Researcher: The target is a response regulator receiver protein from Sediminispirochaeta: MQTFILVEPNELFRLGLTLLFRSVGCEVFPVSSGGAAVALMYSREFYDGILMNSNLRTGVNAADAVSMIRSFSQVPILLFDATFHVRPYDSFCCESMPF

The starting antibody Fv, numbered sequentially along each chain, is: VH: QVQLQQSGAELVKPGASVKLSCKASGYIFTRRYMYWVKQRPGQGLEWIGEIYPNTGGTNFNEKFKSKATLTVDKSSSTAYMQLSSLTSEDSAVYYCTRGTYFSYWGQGTLVTVSA VL: DIQMTQSPASLSVSVGETVTITCRASENLGYGVAWYQQKQGKSPQLLVYAGDNLHDGVPSRFSGSGSGTQYSLKINSLQSEDFGSYYCQHDDRYTSTFGGGTKLEIK

Predicted structure:
Amino acid sequence: MQTFILVEPNELFRLGLTLLFRSVGCEVFPVSSGGAAVALMYSREFYDGILMNSNLRTGVNAADAVSMIRSFSQVPILLFDATFHVRPYDSFCCESMPF
Amino acid sequence: QVQLQQSGAELVKPGASVKLSCKASGYIFTRRYMYWVKQRPGQGLEWIGEIYPNTGGTNFNEKFKSKATLTVDKSSSTAYMQLSSLTSEDSAVYYCTRGTYFSYWGQGTLVTVSA
Amino acid sequence: DIQMTQSPASLSVSVGETVTITCRASENLGYGVAWYQQKQGKSPQLLVYAGDNLHDGVPSRFSGSGSGTQYSLKINSLQSEDFGSYYCQHDDRYTSTFGGGTKLEIK
């Protein structure tokens, strides 16, 4: 079972994505901010990846959140656009994990 | 679904040792830290320590380092905590908990130390 | 050593009121805190994690907030099922610390 952090500021969209990924057998830890994602990564828990909205509206932006996580982890990070652009893997820090 | 099933209540004498168990199911046992928490009657929660089942590596609250020993059995997905040299201060409910921010808790094991 | 000072220690309120419980850390925390509810005779249950994220199935009348050294749990429109004890918690990469707890009694 794969385990992901989901970073999505919009509450309804966060719930919808959480339910979608859980319906296909993933364990999902949804958070509303980049700072919360950093907090989860500071635990010693294992995560298979991070799914992050590229447009974070409060706190640190996505680039800064990725940079903070990369200071201590090589976890795969996949950025997505809230307008649901056809899936590109973002090149901020991870190119090794196809979605 | 994630479940943590703890062993039954213990009534023990001062100076003895007790070994508590926590059987895990519904997740990959070796991928998550197991945490132990103490709660004395009518009081708050106290973190005892943690074990990573994959390696057997442990960290402890300094207060409990000489009191508690944490082990696992990977084949049965079971975590153990042994409490040694029991005193009345060790009478409490002991919880195992798993996950980021302790999202899953065992039902607790009551340990009563009585002369 | 990080200390978590939780207040108030107890609180007696009526159904429908709004409650705020606070937790102060002795140091600036690198991330938010978690909040737990414990009903008499039951295991603790996670309410809020990483500052302001509701755990699955937790009613929206609960909300967490705060940063730095000051964190709060707010319960809007209190329900009879909300009585019990509440704990804040901080977990770094090496240790975990709970606040002293708040006992919430319904008048």
């Amino acid at each position: 079972m794969q385990t992901f952090i989901l970073v999505e500021p919009n509450e309804l969209f966060r719930l919808g994505l959480t339910l979608l990924f859980r319906s296909v057998g993933c364990e999902v830890f949804p958070v509303s901010s980049g700072g919360a994602a950093v907090a989860l990564m500071y635990s010693r828990e294992f995560y298979d990846g991070i799914l992050m909205n590229s447009n974070l509206r409060t706190g640190v932006n996505a680039a800064d959140a990725v940079s903070m996580i990369r200071s201590f982890s090589q976890v795969p990070i996949l950025l997505f656009d809230a307008t649901f652009h056809v899936r590109p893997y973002d090149s901020f820090c991870c190119e090794s994990m196809p979605f | 679904q994630v479940q943590l099933q703890q062993s039954g209540a213990e009534l023990v004498k001062p100076g003895a040792s007790v070994k508590l168990s926590c059987k895990a199911s519904g997740y990959i046992f070796t991928r998550r830290y197991m945490y132990w928490v103490k709660q004395r009657p009518g009081q708050g929660l106290e973190w005892i320590g943690e074990i990573y089942p994959n390696t057997g590596g442990t960290n402890f609250n300094e207060k409990f380092k000489s009191k508690a020993t944490l082990t696992v059995d990977k084949s049965s997905s079971t975590a153990y905590m042994q409490l040694s040299s029991l005193t009345s201060e060790d009478s409490a409910v002991y919880y195992c908990t798993r996950g980021t921010y302790f999202s899953y808790w065992g039902q607790g094991t009551l340990v009563t130390v009585s002369a | 050593d990080i200390q978590m000072t939780q207040s108030p220690a107890s609180l007696s309120v009526s159904v429908g009121e709004t409650v705020t419980i606070t937790c102060r850390a002795s140091e600036n925390l690198g991330y938010g805190v978690a909040w737990y509810q414990q009903k008499q005779g039951k295991s603790p249950q996670l309410l809020v994690y990483a500052g302001d994220n509701l755990h699955d199935g937790v009613p929206s009348r609960f909300s967490g907030s705060g940063s730095g050294t000051q964190y709060s749990l707010k319960i809007n429109s209190l329900q009879s099922e909300d009585f019990g004890s509440y704990y804040c918690q901080h977990d770094d990469r090496y240790t975990s610390t709970f606040g002293g707890g708040t006992k919430l009694e319904i008048k």

Every structure and binding verdict here is computed, not measured.

What does heavy-chain Y33->K do?

Modeller: It scores above the start and becomes the parent sequence. In CDR-H1, tyrosine hydrogen-bonded to target R44. Lysine instead bonds to the backbone of target S43 and lies against target E45, bonding to it through its own backbone. A positive charge near that acid may outweigh the salt bridges lost by heavy-chain R32 and E50.

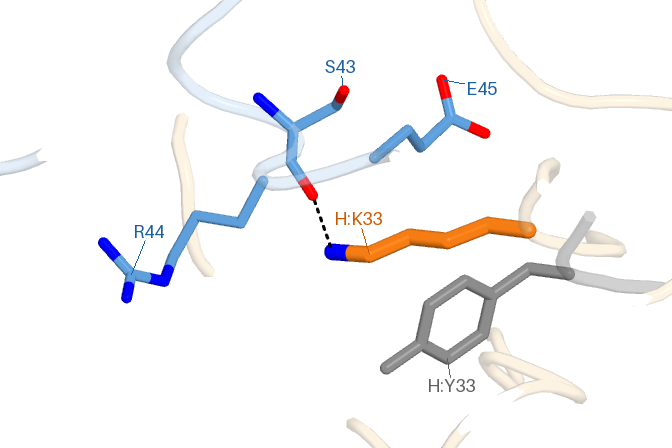
Heavy-chain Y33->K beside target S43, R44 and E45, with the old side chain gray, the new orange and target residues blue. Here and below, any dashes link polar atoms that lie close in one sampled model; the text follows the consensus of the predictions, so the two can differ.

Researcher: And light-chain D92->H, in CDR-L3?

Modeller: It gives a better predicted binder and is kept. Aspartate had no stable contact, whereas histidine rests against target Y42, plausibly a favorable pairing of rings. Heavy-chain R32 also recovers its links to target T3 and E45.

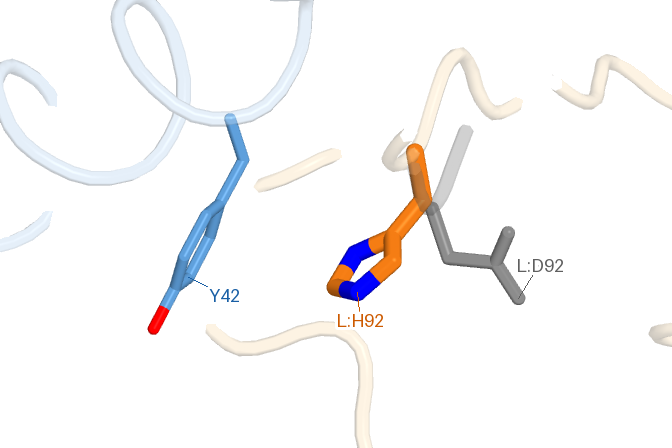
Light-chain D92->H beside target Y42.

Researcher: What about heavy-chain Y101->F, in CDR-H3?

Modeller: It scores about level with the parent sequence, which stays. Either ring leans on target L40, suggesting that the hydroxyl adds little.

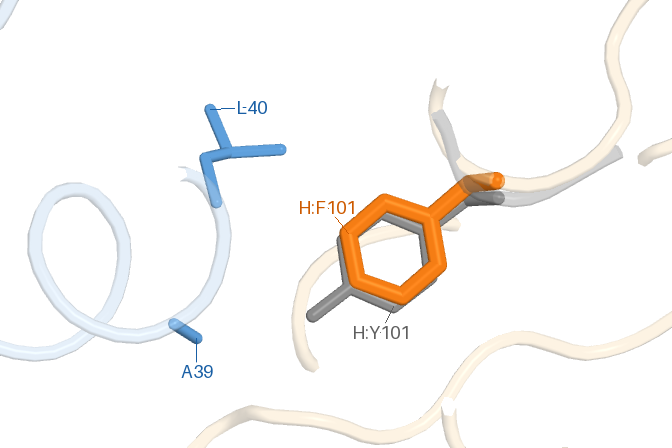
Heavy-chain Y101->F beside target A39 and L40.

Researcher: And its neighbor, heavy-chain T100->P?

Modeller: The score is essentially unchanged, so threonine stays. Proline gives up hydrogen bonds to target E45 and Y47 but fits against target F29, L40 and E45. Nonpolar contact may offset the lost bonds.

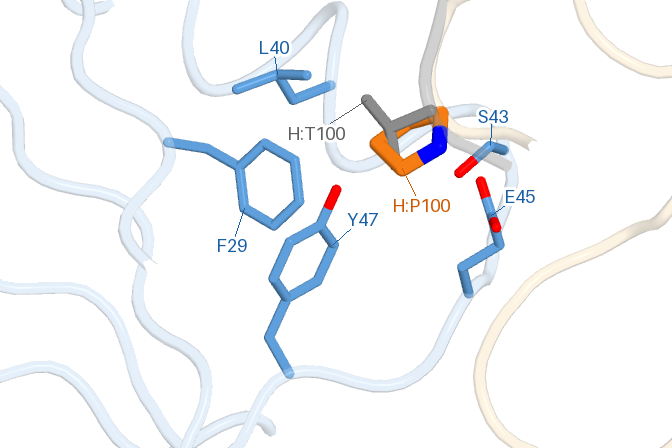
Heavy-chain T100->P among target F29, L40, E45 and Y47.

Researcher: How do heavy-chain R32->S and Y101->H fare with light-chain R93->V and Y94->M?

Modeller: That candidate scores far below the parent sequence. In CDR-H1, arginine formed salt bridges with target E27 and E45 and hydrogen bonds with target T3 and the F46 backbone; serine bonds only to E45. Methionine loses tyrosine's hold on target R44. Histidine and valine add contacts, apparently without compensating, though no single mutation can be blamed.

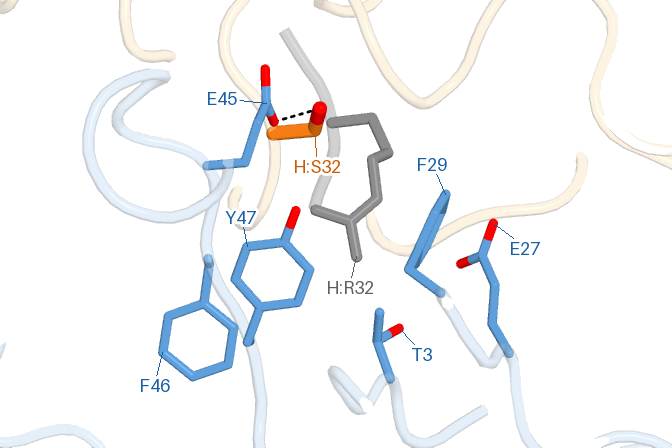
Heavy-chain R32->S among target T3, E27, E45 and F46.

Researcher: What does heavy-chain R32->V do alone?

Modeller: It makes a far poorer predicted binder. Valine only grazes target E45, and heavy-chain K33 loses its backbone bond to that residue. A short, nonpolar branch seems unable to replace arginine's reach and hydrogen bonding.

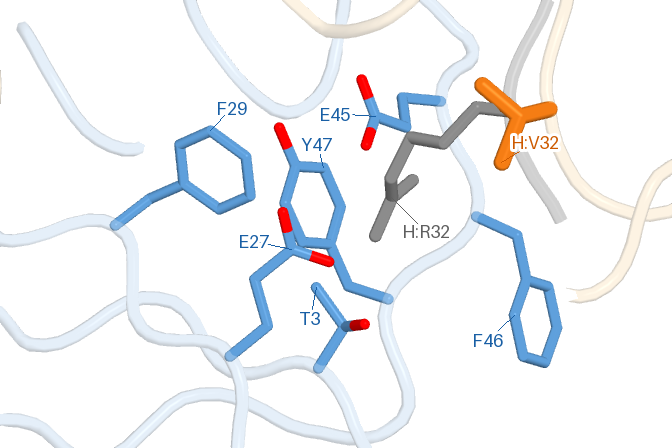
Heavy-chain R32->V among target T3, E27, E45 and F46.

Researcher: And heavy-chain K33->Y and Y52->N with light-chain H55->Q and S96->T?

Modeller: Together they score far below the parent sequence. The restored tyrosine lies along target R44, E45 and F46 but lacks lysine's hydrogen bonds. Asparagine meets target F46, and neither light-chain position makes stable contact. The reversion is a plausible cause, given the first candidate, but is not isolated here.

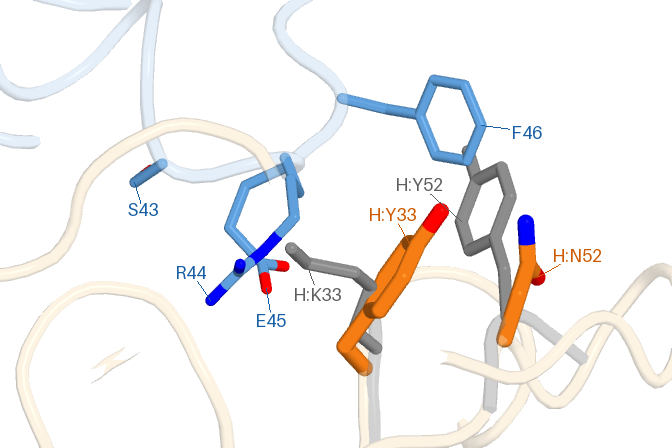
Heavy-chain K33->Y and Y52->N beside target S43 through F46.

Researcher: What about heavy-chain R31->K and Y52->G with light-chain D91->Y?

Modeller: They roughly tie with the parent sequence and are not kept. Lysine preserves the salt bridge to target D48 and bonds to target T3, which heavy-chain R32 releases. Glycine gives up only a faint contact with target F46, while the new tyrosine bonds to the target S43 backbone. These exchanges may balance out.

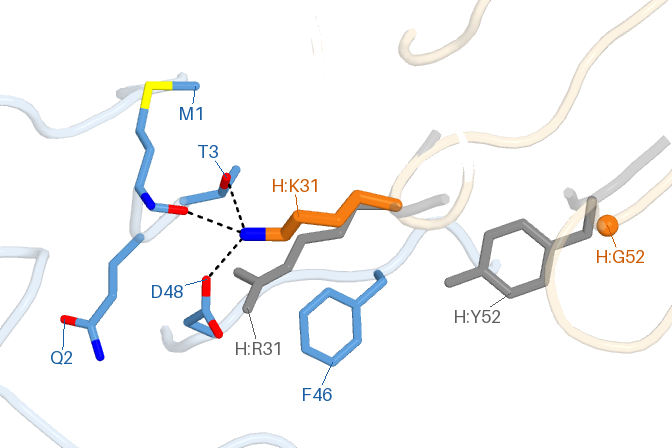
Heavy-chain R31->K and Y52->G near target M1, T3, F46 and D48.

Researcher: And heavy-chain Y101->F with light-chain A50->Q, D56->N and D91->T?

Modeller: This is a poorer predicted binder. Asparagine loses the CDR-L2 salt bridge to target R22, and heavy-chain R32 loses its bridge to target E27. Glutamine meets target V31 instead of A36, phenylalanine meets target P30 instead of L40, and threonine makes no lasting contact. Lost charge pairs or a shifted fit could be responsible.

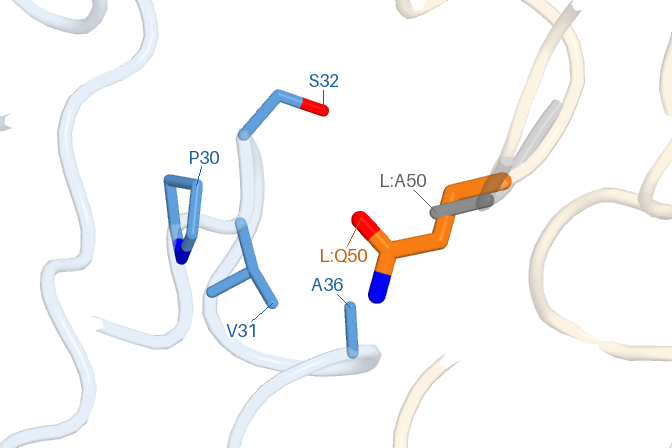
Light-chain A50->Q near target V31 and A36, with the old binder overlaid on the new pose.

Researcher: What does light-chain Y49->W do in the framework?

Modeller: It scores far below the parent sequence. Tyrosine hydrogen-bonded to the target P30 backbone. Tryptophan spreads over target V31, A36 and L40 without that bond, and light-chain N53 loses contacts with target V31 and S32. The larger ring probably disrupts a precise polar fit.

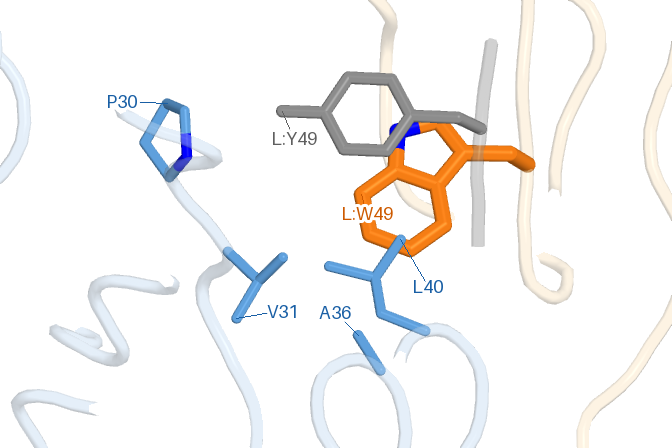
Light-chain Y49->W among target P30, V31, A36 and L40.

Researcher: How about heavy-chain Y27->M and R32->H with light-chain D91->W and Y94->R?

Modeller: The result is a far poorer predicted binder. Histidine reduces arginine's network to a bond with target E45, and heavy-chain R98 loses its salt bridge to target E27. The new light-chain arginine sits near target R44, where like charges may repel. Methionine loses a marginal contact and tryptophan settles against target S43, but the individual effects cannot be separated.

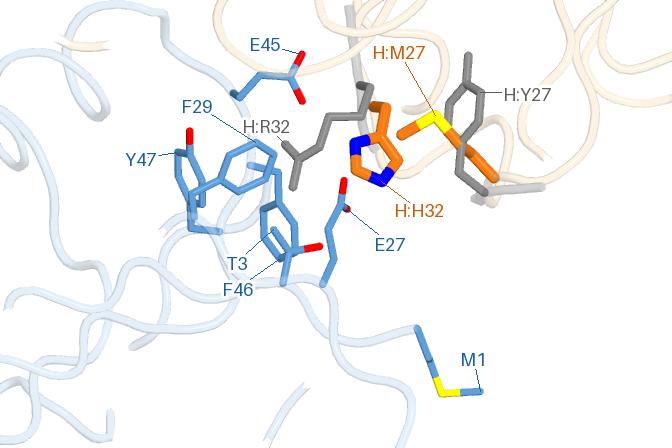
Heavy-chain R32->H and Y27->M near target M1, E27 and E45.

Researcher: And heavy-chain M34->I and Y101->M with light-chain G32->A?

Modeller: This candidate scores above the parent sequence and replaces it. The new methionine contacts target F29 rather than L40, alanine brushes target A39 and Y42, and isoleucine has no stable contact. Heavy-chain Y52 gains a bond to the target F46 backbone, while heavy-chain R32 trades its salt bridges for close contact with target E45 and Y47. These mixed changes do not clearly explain the gain.

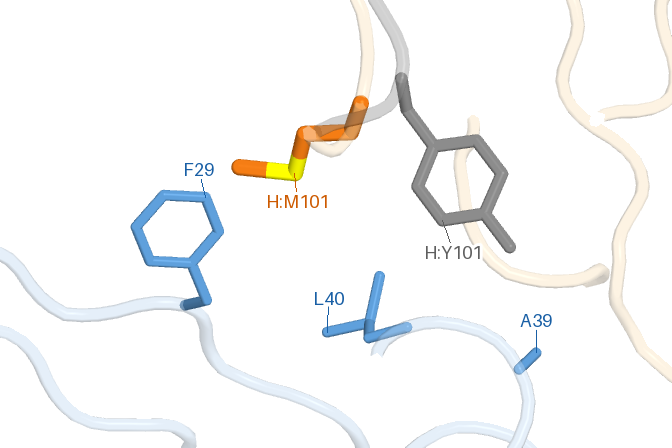
Heavy-chain Y101->M beside target F29, A39 and L40.

Researcher: What about heavy-chain Y52->F, in CDR-H2?

Modeller: It scores below the parent sequence. Tyrosine lay against target E45 and bonded to the target F46 backbone; phenylalanine holds neither contact. The hydroxyl appears to anchor the ring in this parent sequence, although an earlier combination tolerated glycine when the contact was faint.

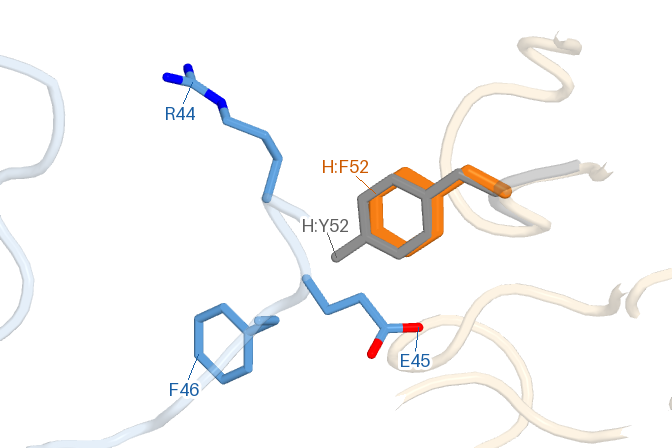
Heavy-chain Y52->F beside target R44, E45 and F46.

Researcher: And heavy-chain R32->E and K33->Y with light-chain H92->D?

Modeller: They score far below the parent sequence. The complex cannot be placed reliably, so the new contacts are unknown. The candidate undoes two earlier gains and puts an acid where arginine faced target E45, which could cause repulsion.

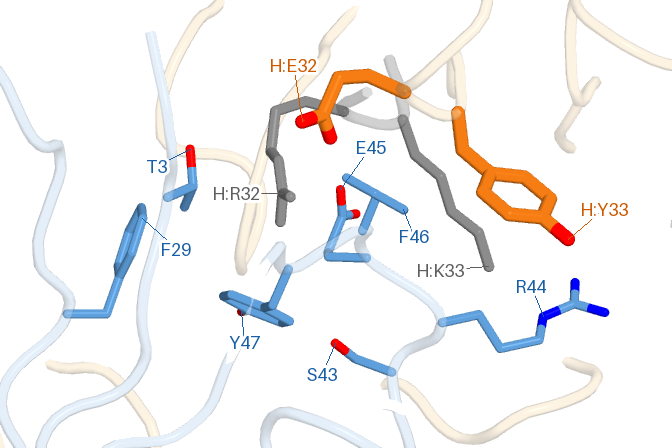
Heavy-chain R32->E and K33->Y with target S43 through Y47.

Researcher: How do heavy-chain T55->N, T100->P and M101->F fare with light-chain G51->L?

Modeller: They make a better predicted binder, and all are carried forward. Proline trades threonine's hydrogen bonds for a fit against target F29 and L40, while phenylalanine covers target A39 and L40. Heavy-chain R32 regains its salt bridge to target E45; asparagine and leucine make no stable contact. The CDR-H3 pair may cover this hydrophobic patch better together, but neither residue helped alone earlier, so the credit is uncertain.

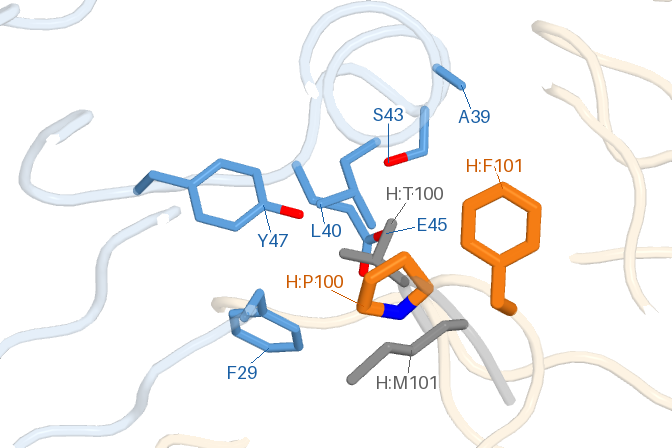
Heavy-chain T100->P and M101->F near target F29, A39 and L40.

Researcher: What does heavy-chain Y35->L do?

Modeller: It scores below the parent sequence. This CDR-H1 tyrosine only skimmed target S43 and E45, and leucine engages neither. Heavy-chain R32 and Y52 both lose their snug fit against target E45, despite gaining other contacts, so the ring may help position its neighbors.

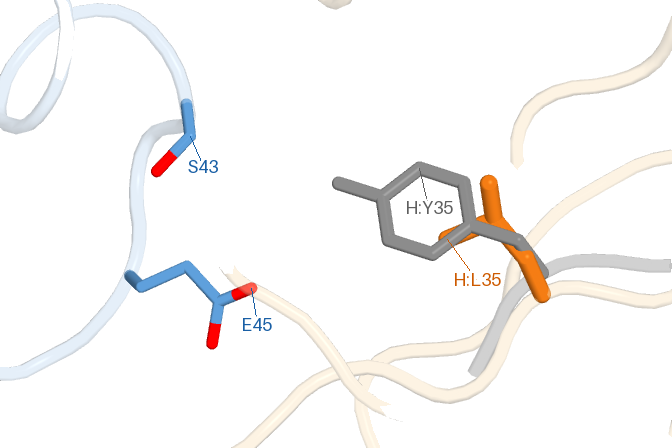
Heavy-chain Y35->L beside target S43 and E45.

Researcher: Which design is best overall?

Modeller: It carries heavy-chain Y33->K, M34->I, T55->N, T100->P and Y101->F, with light-chain G32->A, G51->L and D92->H. It scores far above the start, with a confidently predicted interface: VH: QVQLQQSGAELVKPGASVKLSCKASGYIFTRRKIYWVKQRPGQGLEWIGEIYPNNGGTNFNEKFKSKATLTVDKSSSTAYMQLSSLTSEDSAVYYCTRGPFFSYWGQGTLVTVSA VL: DIQMTQSPASLSVSVGETVTITCRASENLGYAVAWYQQKQGKSPQLLVYALDNLHDGVPSRFSGSGSGTQYSLKINSLQSEDFGSYYCQHDHRYTSTFGGGTKLEIK

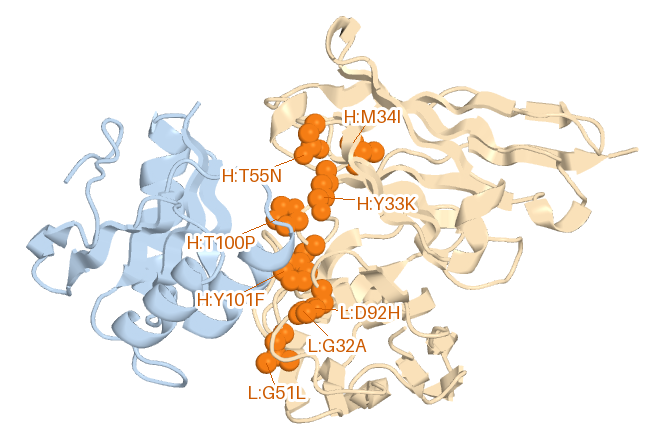
The final complex, with the target pale blue, the binder pale orange and side chains that differ from the start as orange spheres.

Researcher: What does this target want from a binder?

Modeller: The predictions favor long, positive side chains in CDR-H1: heavy-chain R32 and K33 around target E45, and arginine or lysine at heavy-chain 31 facing target D48. They also retain charge pairs between heavy-chain R98 and target E27, and between light-chain D56 and target R22.

Tyrosines at light-chain 49 and heavy-chain 52 suit the target backbone at P30 and F46, respectively. Heavy-chain P100 and F101 offer nonpolar surface to target F29, A39 and L40, and light-chain H92 supplies a ring for target Y42.

The predictions argue against replacing heavy-chain R32 with shorter or acidic residues, enlarging light-chain Y49, removing the heavy-chain Y52 hydroxyl or swapping heavy-chain Y35 for leucine. Extra nonpolar contact is no dependable substitute for a well-placed hydrogen bond.